# Side-chain substitutions in a minibinder against a Lotharella t-SNARE domain protein

The site posed a problem of mixed chemistry: a long helical surface on which aliphatic side chains lay beside carboxylates and amides. A binder had to cover the nonpolar patches while accommodating the polar groups around them. The target was a t-SNARE coiled-coil homology domain-containing protein from Lotharella, and the binder was an 82-residue design with two helices. All structures were computed, and every effect on binding reflects a prediction model's assessment of the interface rather than a measurement.

Target sequence: MPGSDGRAKPKDAEEMEKAIAQAKKEIQAQGDDTIDVADQIIDTGAEINAKMAAQTEQLEAARRDNKEIKENTKAAEANVERLESCCLLSVCYSCCCCDYKPPPKVEEYKYDKQEEAKGRAKGDDAETEALRQKQQVINNAKEHLQEIRTDKNIDDDVKHDEIVDAQLDVVNAQLNVVADLAENQQKELEHQHDVIQGVNEDLKENQNTIRKLEARANAVAAQY

Starting binder: MDIDDDDDDEKLEKYKKKARKKIVNKLQNILKKMEEIEELAEPIIKKASINNDGDDWPVDPIKEILKKLLDTLESMFDKFAI

This is the structural model for those sequences.
């Protein structure tokens, strides 16, 4: 079809350009949705870490309680042994425990929470700083994405590809944080498992020792 | 009959092809990293479900969010690979 006015776009070409523009818009919207979903995963992962840390502290408190019971049971055992010796010797007429002033009552042992916390805090500080640095990488990538979007000097054809490339850089930085959060959670689960095993073993030991000590103390009391 | 200025159009299309290949490679690497994260997350989701029965633990939202992220990334990959 000869035209004296130069070339004009066919009607099908105009419809194709509109469809391409719509597809570019949808791809960038998916990129933004991906970034938003990755942010939600980061927030959820941090929330899980906070809950696990609280659970770990509860478990460690139980372990400290068992250690205090163990030490106080040792002190009570020493006192019962002294009473047993005193009763035995009184039968022999030479009663050492009658002239013996008992030592001062052994004070209750209290576990030093501050020393334990210092050891864990050193390792936690290093992991927290690494996560903070990776969060800064996310923020820098998001700023770069925004700079590309607001730059009026970038050709529209080039701008689409650069926006998608920048969106993927944000997602990659986000996934590095997600991976670190998951690794930290897995380490904390392993630690909790070790603490639970120790608590169960200490509990059984303490219960057996206390039961035996009660029987011995009752036997002594029955002699008076 | 004038000759179209095809040199600028050809140069732009070569740039677009290179940029799209770079984006596809980045998407493939991200999908691989996502698979690794899903493997790390499975024991944690399982532990949280058992130890915190009926509590505020966000177990079901985590699975849903991870699936949505994977679906979104696969959709982006399909659109660039074709």
């Amino acid at each position: 079809m000869p035209g004296s006015d130069g070339r004009a776009k066919p009607k099908d070409a105009e419809e194709m350009e509109k469809a391409i523009a719509q597809a570019k818009k949808e791809i960038q919207a998916q990129g933004d949705d991906t970034i938003d979903v990755a942010d939600q995963i980061i927030d959820t992962g941090a929330e899980i870490n906070a809950k696990m840390a609280a659970q770990t502290e509860q478990l460690e408190a139980a372990r400290r309680d068992n250690k205090e019971i163990k030490e106080n049971t040792k002190a009570a055992e020493a006192n019962v042994e002294r009473l047993e010796s005193c009763c035995l010797l009184s039968v022999c007429y030479s009663c050492c425990c009658c002239d013996y002033k008992p030592p001062p009552k052994v004070e209750e042992y209290k576990y030093d929470k501050q020393e334990e916390a210092k050891g864990r805090a050193k390792g936690d500080d290093a992991e927290t700083e690494a996560l903070r640095q990776k969060q800064q990488v996310i923020n820098n990538a998001k700023e770069h994405l925004q700079e590309i979007r607001t730059d009026k000097n970038i050709d529209d054809d080039v701008k689409h590809d650069e926006i998608v490339d920048a969106q993927l850089d944000v997602v990659n930085a986000q996934l590095n944080v997600v991976a670190d959060l998951a690794e930290n959670q897995q380490k904390e689960l392993e630690h909790q498992h070790d603490v639970i095993q120790g608590v169960n073993e200490d509990l059984k030991e303490n219960q057996n020792t206390i039961r035996k000590l009660e029987a011995r103390a009752n036997a002594v009391a029955a002699q008076y | 009959m004038d000759i179209d200025d095809d040199d600028d159009d050809e140069k732009l299309e070569k740039y677009k092809k290179k940029a799209r290949k770079k984006i596809v490679n980045k998407l493939q690497n991200i999908l691989k990293k996502m698979e690794e994260i899903e493997e790390l997350a499975e024991p944690i989701i399982k532990k949280a479900s058992i130890n915190n029965d009926g509590d505020d633990w966000p177990v079901d939202p985590i699975k849903e969010i991870l699936k949505k992220l994977l679906d979104t990334l696969e959709s982006m990959f399909d659109k660039f690979a074709i």

Each mutant was made from, and compared with, the best design up to that point, called the working design. Substituted residues always belong to the binder.

## 1. Pro61→His

Pro61, in the second helix, had no persistent contact with the target. Replacing it with histidine left predicted binding essentially unchanged. His61 reached target Val37 and small gains appeared elsewhere, but binder Asp56 and Trp57 lost their contacts around target Lys51, Met52 and Gln55. These changes may have cancelled, and the starting design was kept.

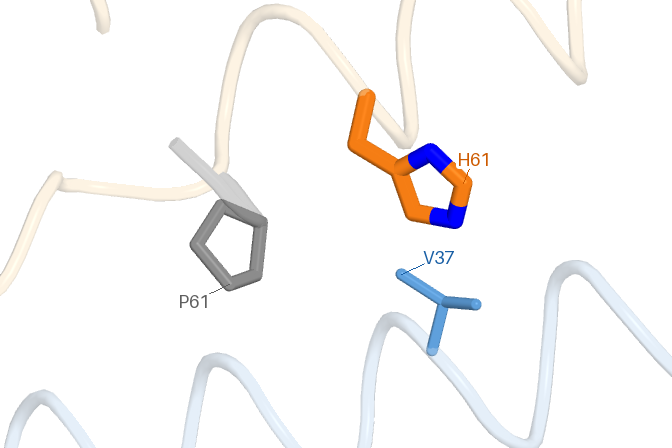
Pro61→His near target Val37, with the old binder laid onto the new pose; in close-ups the old side chain is gray, the new one orange and target residues blue. The close-ups each come from a single predicted structure, whose polar contacts are dashed; a bond that most other predictions lack is treated as absent in the text.

## 2. Lys16→Arg, Lys26→Leu and Leu66→Glu

In the first helix, Lys16 formed a salt bridge with target Asp157 while lying near Lys24, and Lys26 bridged to target Asp165 and Asp169. Leu66, in the second helix, touched target Ile41. The mutant was predicted to bind much more weakly and was discarded. It could not be placed reliably. Leucine cannot form the salt bridges of Lys26, a plausible cost, though either other substitution could have contributed.

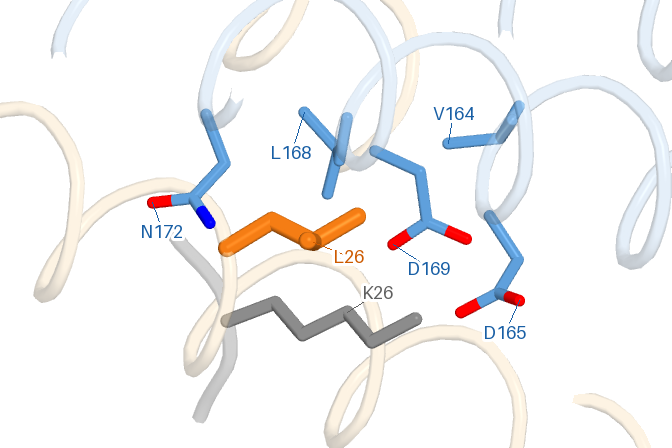
Lys26→Leu laid onto the earlier pose, near target Asp165, Leu168 and Asp169.

## 3. Leu12→Met and Lys26→Glu

Leu12, early in the first helix, rested against target Asp157, and Lys26 paired with target Asp165 and Asp169. The result was a large predicted loss, so neither substitution was kept. No dependable binding geometry emerged. Glutamate would set a negative charge against two carboxylates, making repulsion a likelier cause than the conservative change at position 12.

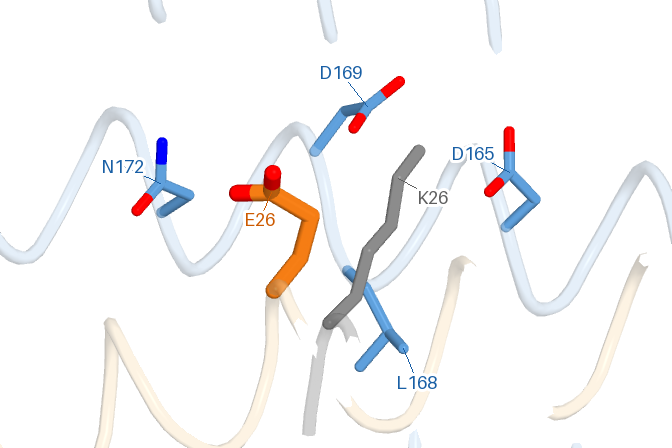
Lys26→Glu laid onto the earlier pose, near target Asp165 and Asp169.

## 4. Ile30→Met and Phe80→Val

Ile30, midway along the first helix, lay against target Leu168 and Val171. Phe80, in the C-terminal tail, covered target Ile27 and Val164. Predicted binding was about the same, and the working design stood. Met30 kept isoleucine's partners and extended to target Asn172 and Leu175, whereas Val80 only grazed Ile27 and binder Lys16 lost its salt bridge. Flexible, nonpolar methionine appeared to fit, although gains and losses may have offset each other.

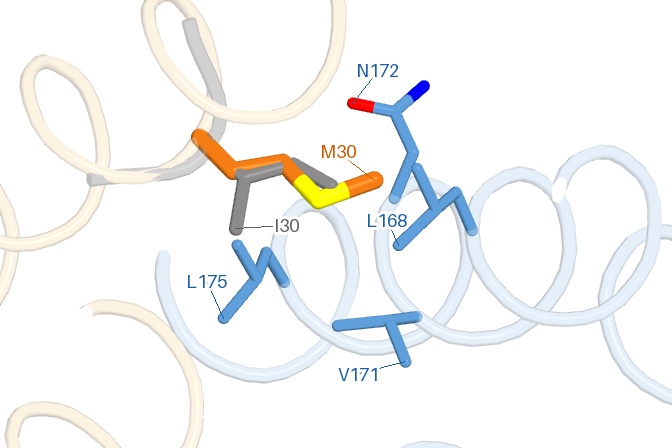
Ile30→Met with target Leu168, Val171, Asn172 and Leu175.

## 5. Ile30→Phe, Leu69→Gln and Thr72→Ile

Ile30 contacted target Leu168 and Val171. In the second helix, Leu69 sat among target Thr34, Val37 and Ile41, and Thr72 met Gln30 and Thr34. Predicted binding fell sharply, and the mutant was dropped. Its position on the target was uncertain. A rigid ring at position 30 may have crowded the interface, or glutamine may have suited the largely nonpolar patch poorly.

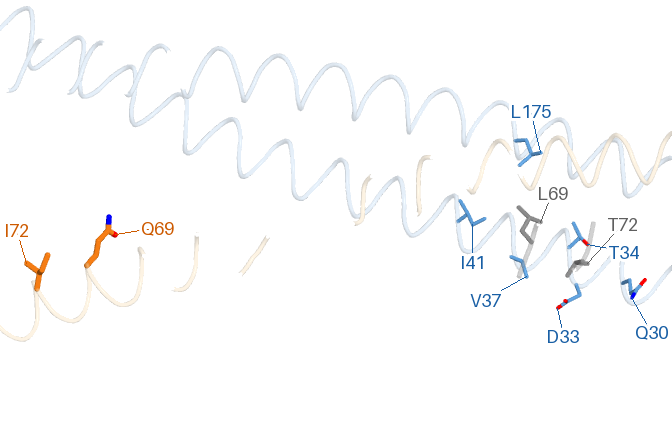
Leu69→Gln and Thr72→Ile laid onto the earlier pose, near target Gln30, Thr34, Val37 and Ile41.

## 6. Lys26→Arg, Leu40→Met and Leu69→Val

Lys26 bridged to target Asp165 and Asp169, Leu40 in the first helix touched target Ala182, and Leu69 contacted target Thr34, Val37 and Ile41. Predicted binding was far weaker, and the substitutions were rejected. No trustworthy pose was obtained. Each change preserved charge or nonpolar character, suggesting that shape mattered at one or more positions, for example through valine's shorter reach.

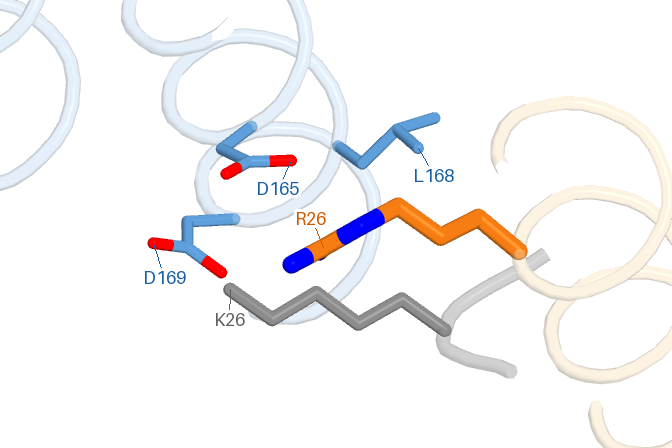
Lys26→Arg with target Asp165, Leu168 and Asp169.

## 7. Asp4→Gly, Lys33→Thr and Met34→Val

Asp4, in the N-terminal tail, had no lasting target contact. In the first helix, Lys33 hydrogen-bonded to target Asn172 and Asn176 and lay against Leu175, which Met34 just brushed. Predicted binding was reduced, leaving the working design in place. The mutant's placement was unresolved. Threonine was probably too short to replace lysine's hydrogen bonds, and adjacent β-branched residues may have destabilized the helix.

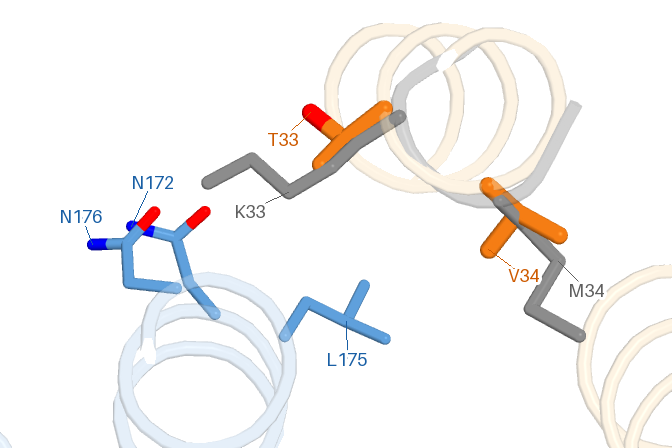
Lys33→Thr and Met34→Val with target Asn172, Leu175 and Asn176.

## 8. Ile23→Glu and Leu66→Thr

Ile23, in the first helix, lay against target Asp161, Val164 and Asp165, while Leu66 touched target Ile41. This mutant was predicted to bind more weakly and was not retained. It lacked a well-defined pose. Glu23 would replace a nonpolar contact with a carboxylate between two aspartates, a likely penalty, although the effect of Thr66 was not separated.

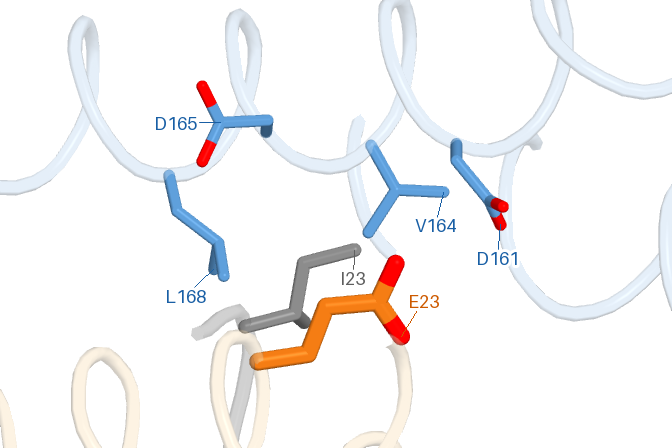
Ile23→Glu with target Asp161, Val164, Asp165 and Leu168.

## 9. Lys16→Asp, Thr72→Ile and Phe80→Val

Lys16 paired with target Asp157 but sat near the like charge of target Lys24. Thr72 contacted target Gln30 and Thr34, and Phe80 contacted target Ile27 and Val164. Predicted binding improved, and this mutant became the working design.

Ile72 added a contact with target Asp33, and Val80 retained only Ile27. Binder Ile44 and Lys79 gained contacts with target Leu189 and Gln30, respectively. Asp16 gave up the salt bridge and exchanged one like-charge neighbor for another, target Asp161, so its contacts offered no clear benefit. Isoleucine's larger nonpolar surface may have helped, but no substitution could be credited individually.

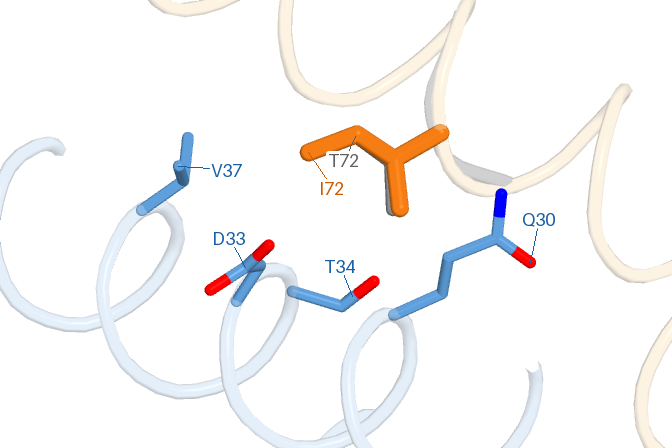
Thr72→Ile with target Gln30, Asp33, Thr34 and Val37.

## 10. Ile44→Val and Ile62→Met

Ile44, late in the first helix, touched target Gln185 and Leu189. Ile62, early in the second, touched target Thr44 and Ile48. The pair gave a predicted gain and was carried forward. Val44 kept the same partners, Met62 additionally reached target Ile41, and binder Pro58 met target Glu47. Methionine's length may have covered the aliphatic patch better, although neither substitution was tested alone.

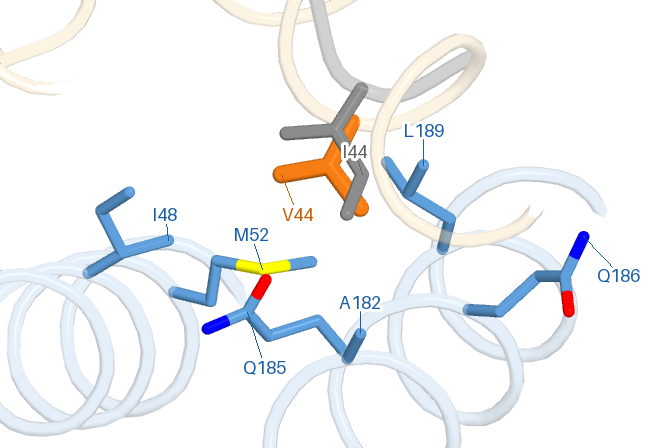
Ile44→Val with target Gln185, Leu189 and neighboring residues.

## 11. Lys68→Val

In the working design, Lys68 of the second helix rested against target Val37. Valine left predicted binding about level, so lysine was kept. Val68 maintained that contact, and binder Lys79 gained a hydrogen bond to target Gln30. In this pose, lysine's hydrocarbon stem probably supplied a contact that valine could match.

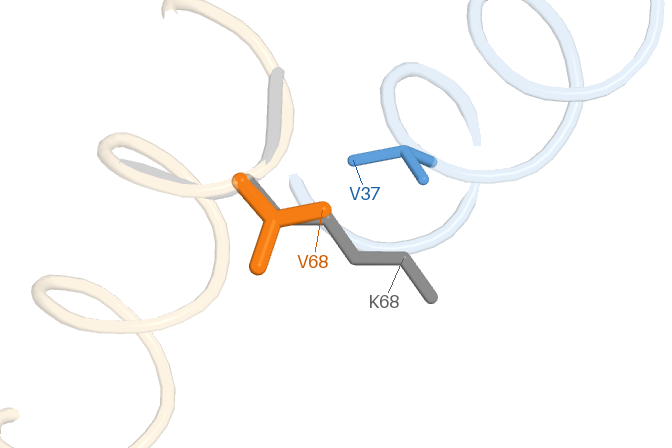
Lys68→Val with target Val37.

## 12. Leu66→Val and Met76→Lys

Leu66 contacted target Ile41, and Met76, late in the second helix, lay over target Gln30 and Gly31. A large predicted loss followed, and the working design was retained. The mutant could not be positioned with confidence. Lysine may have buried a charge against the target helix, or valine may have disturbed the binder's own helix.

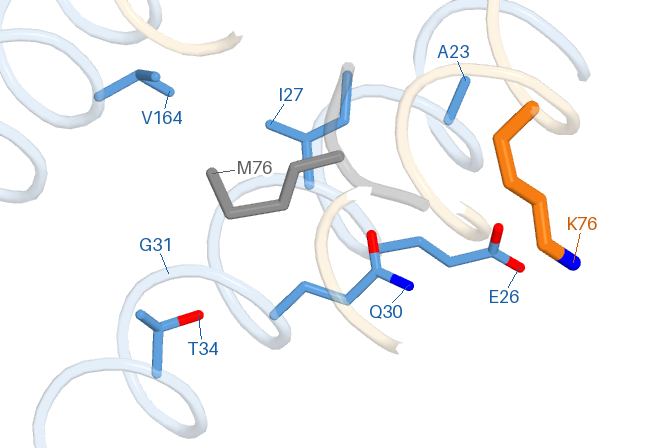
Met76→Lys laid onto the earlier pose, near target Ile27, Gln30, Gly31 and Thr34.

## 13. Ile30→Thr, Leu40→Arg and Ser75→Gln

Ile30 touched target Leu168 and Val171, Leu40 touched target Ala182, and Ser75 in the second helix hydrogen-bonded to target Gln30. Predicted binding was greatly reduced, and the mutant was set aside. Gln75 preserved the hydrogen bond, and Arg40 contacted target Ala182 and Glu183 without a salt bridge. Thr30 hydrogen-bonded to target Asn172 but lost both aliphatic partners. That exchange of nonpolar burial for a polar contact was the likeliest cost, though it was not isolated.

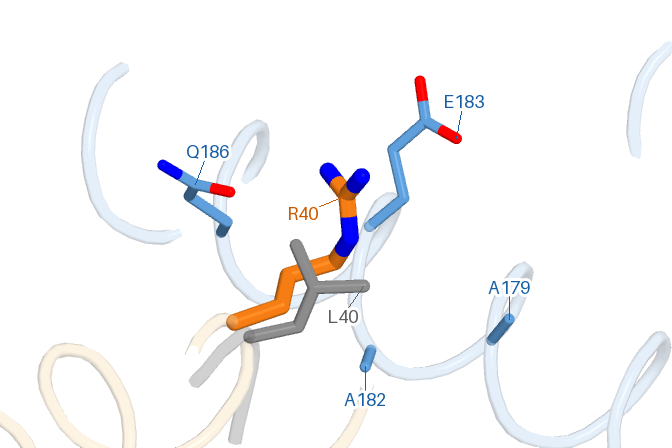
Leu40→Arg with target Ala179, Ala182, Glu183 and Gln186.

## 14. Ile30→Tyr, Ser75→Leu and Met76→Arg

Ile30 lay against target Leu168 and Val171, Ser75 hydrogen-bonded to target Gln30, and Met76 covered target Gln30 and Gly31. The mutant was predicted to bind far more weakly and was not adopted. No reliable pose was found. As with phenylalanine, an aromatic ring may have fitted position 30 poorly, but the loss of serine's hydroxyl and the new charge at position 76 were also candidates.

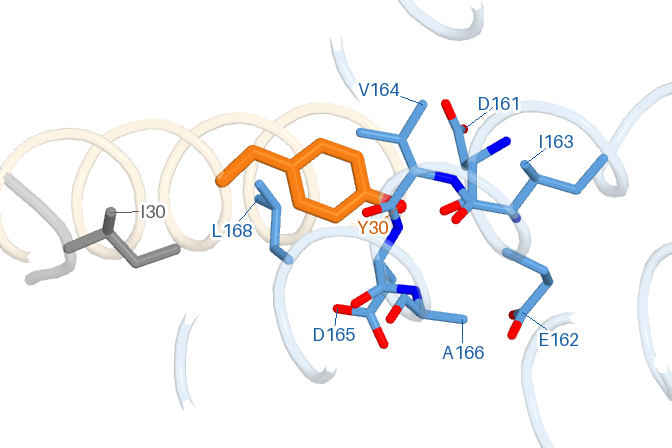
Ile30→Tyr laid onto the earlier pose, with target Val164, Asp165, Leu168 and neighbors.

## 15. Leu66→Lys

Leu66 still rested against target Ile41. Lysine at this position produced a large predicted gain, and the mutant became the working design.

Lys66 itself made no persistent target contact, and the binder shifted. Binder Trp57 gained a hydrogen bond to target Gln185, Pro58 moved from target Glu47 to Ile41, and Ile30 reached target Asn172. The contacts of Trp57 with target Met52 and of Leu40 with target Ala182 were lost.

The effect of this single substitution therefore appeared indirect. Lysine is helix-compatible and tolerates solvent, and may have favored the new arrangement. Simply removing leucine was not an established explanation, since glutamate, threonine and valine had all appeared here in mutants with weaker predicted binding, albeit alongside other changes.

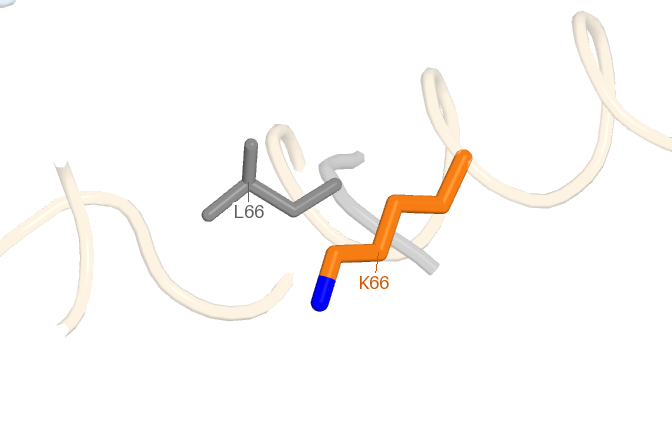
Leu66→Lys with the old binder laid onto the new pose and no target residue close enough to be drawn.

## 16. Lys26→Arg and Met76→Trp

In the shifted pose, Lys26 bridged to target Asp165 and Asp169 and touched Leu168, while Met76 had no stable target contact. Predicted binding was much weaker, and both substitutions were discarded. Arg26 kept the salt bridges and added a hydrogen bond to the Asp165 backbone, and Trp76 reached target His160. However, binder Ile23, Ile30 and Leu69 lost contact with target Asp165, Asn172 and Thr34, respectively. One or both bulkier side chains may have displaced the helices slightly.

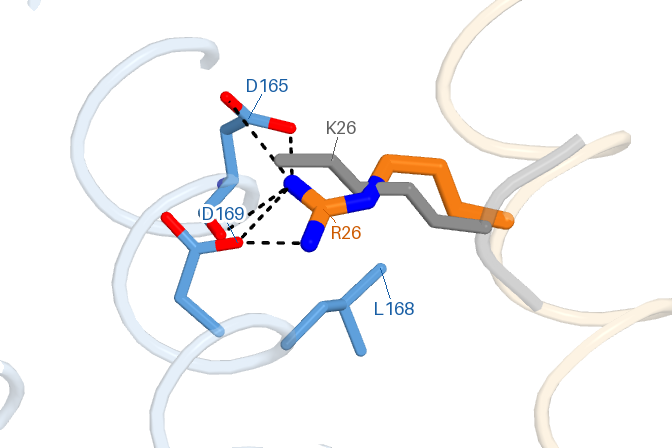
Lys26→Arg with target Asp165, Leu168 and Asp169.

## 17. Leu12→Asp, Asp16→Leu and Ile37→Val

Leu12 skimmed target Asp157, Asp16 lay near target Asp161, and Ile37 in the first helix sat among target Leu175, Val178 and Ala179. The outcome was a large predicted loss, and the mutant was rejected. Asp12 made no lasting contact, Leu16 only brushed the two aspartates, and Val37 retained Ala179 alone. Binder Leu40 and Pro43 gained contacts, but Lys26 lost target Leu168 and Ile30 lost target Val171. Shortening residue 37 may have loosened this nonpolar stretch, though the other substitutions could have contributed.

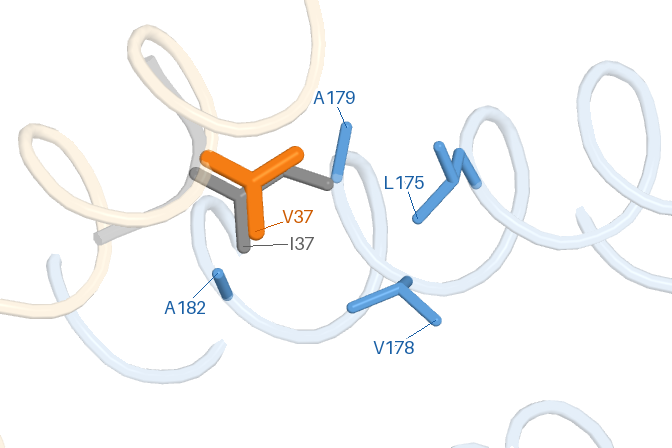
Ile37→Val with target Leu175, Val178, Ala179 and Ala182.

## The final design

The best design was mutant 15, which carried Lys16→Asp, Ile44→Val, Ile62→Met, Leu66→Lys, Thr72→Ile and Phe80→Val. It had a confidently modelled interface and was predicted to bind much more tightly than the starting design.

Final binder: MDIDDDDDDEKLEKYDKKARKKIVNKLQNILKKMEEIEELAEPVIKKASINNDGDDWPVDPMKEIKKKLLDILESMFDKVAI

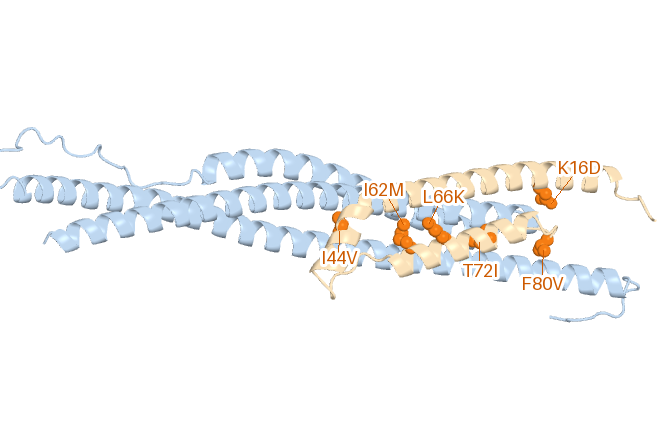
The final complex, with the target pale blue, the binder pale orange and side chains that differ from the start as orange spheres.

## What the predictions favor at this site

The predictions favored aliphatic side chains along the first binder helix, with Ile23, Leu27, Ile30 and Ile37 following target Val164, Leu168, Val171, Leu175 and Val178. Methionine appeared tolerated at position 30. Lysines served the polar border: Lys22 and Lys26 paired with target Asp165, Lys26 also with Asp169, and Lys33 hydrogen-bonded to target Asn172 and Asn176.

On the other target helix, nonpolar binder residues Pro58, Met62, Ile65, Leu69 and Ile72 covered the stretch from Ile27 to Thr44. Binder Lys68 paired with target Asp33, and Trp57 linked target Ile48 and Gln185. Lysine at binder position 66, outside the final contact surface, gave the only predicted gain attributable to one substitution.

The predictions disfavored mutants with acidic residues at binder positions 23 or 26, other replacements of Lys26, aromatic or polar residues at 30, shorter residues at 33 or 37, valine or glutamine at 69, and charged or bulky residues at 76. These cautions all came from combined substitutions and remain provisional. Overall, the predictions favored preserving the aliphatic contacts and their flanking lysines, even over changes that offered an extra hydrogen bond.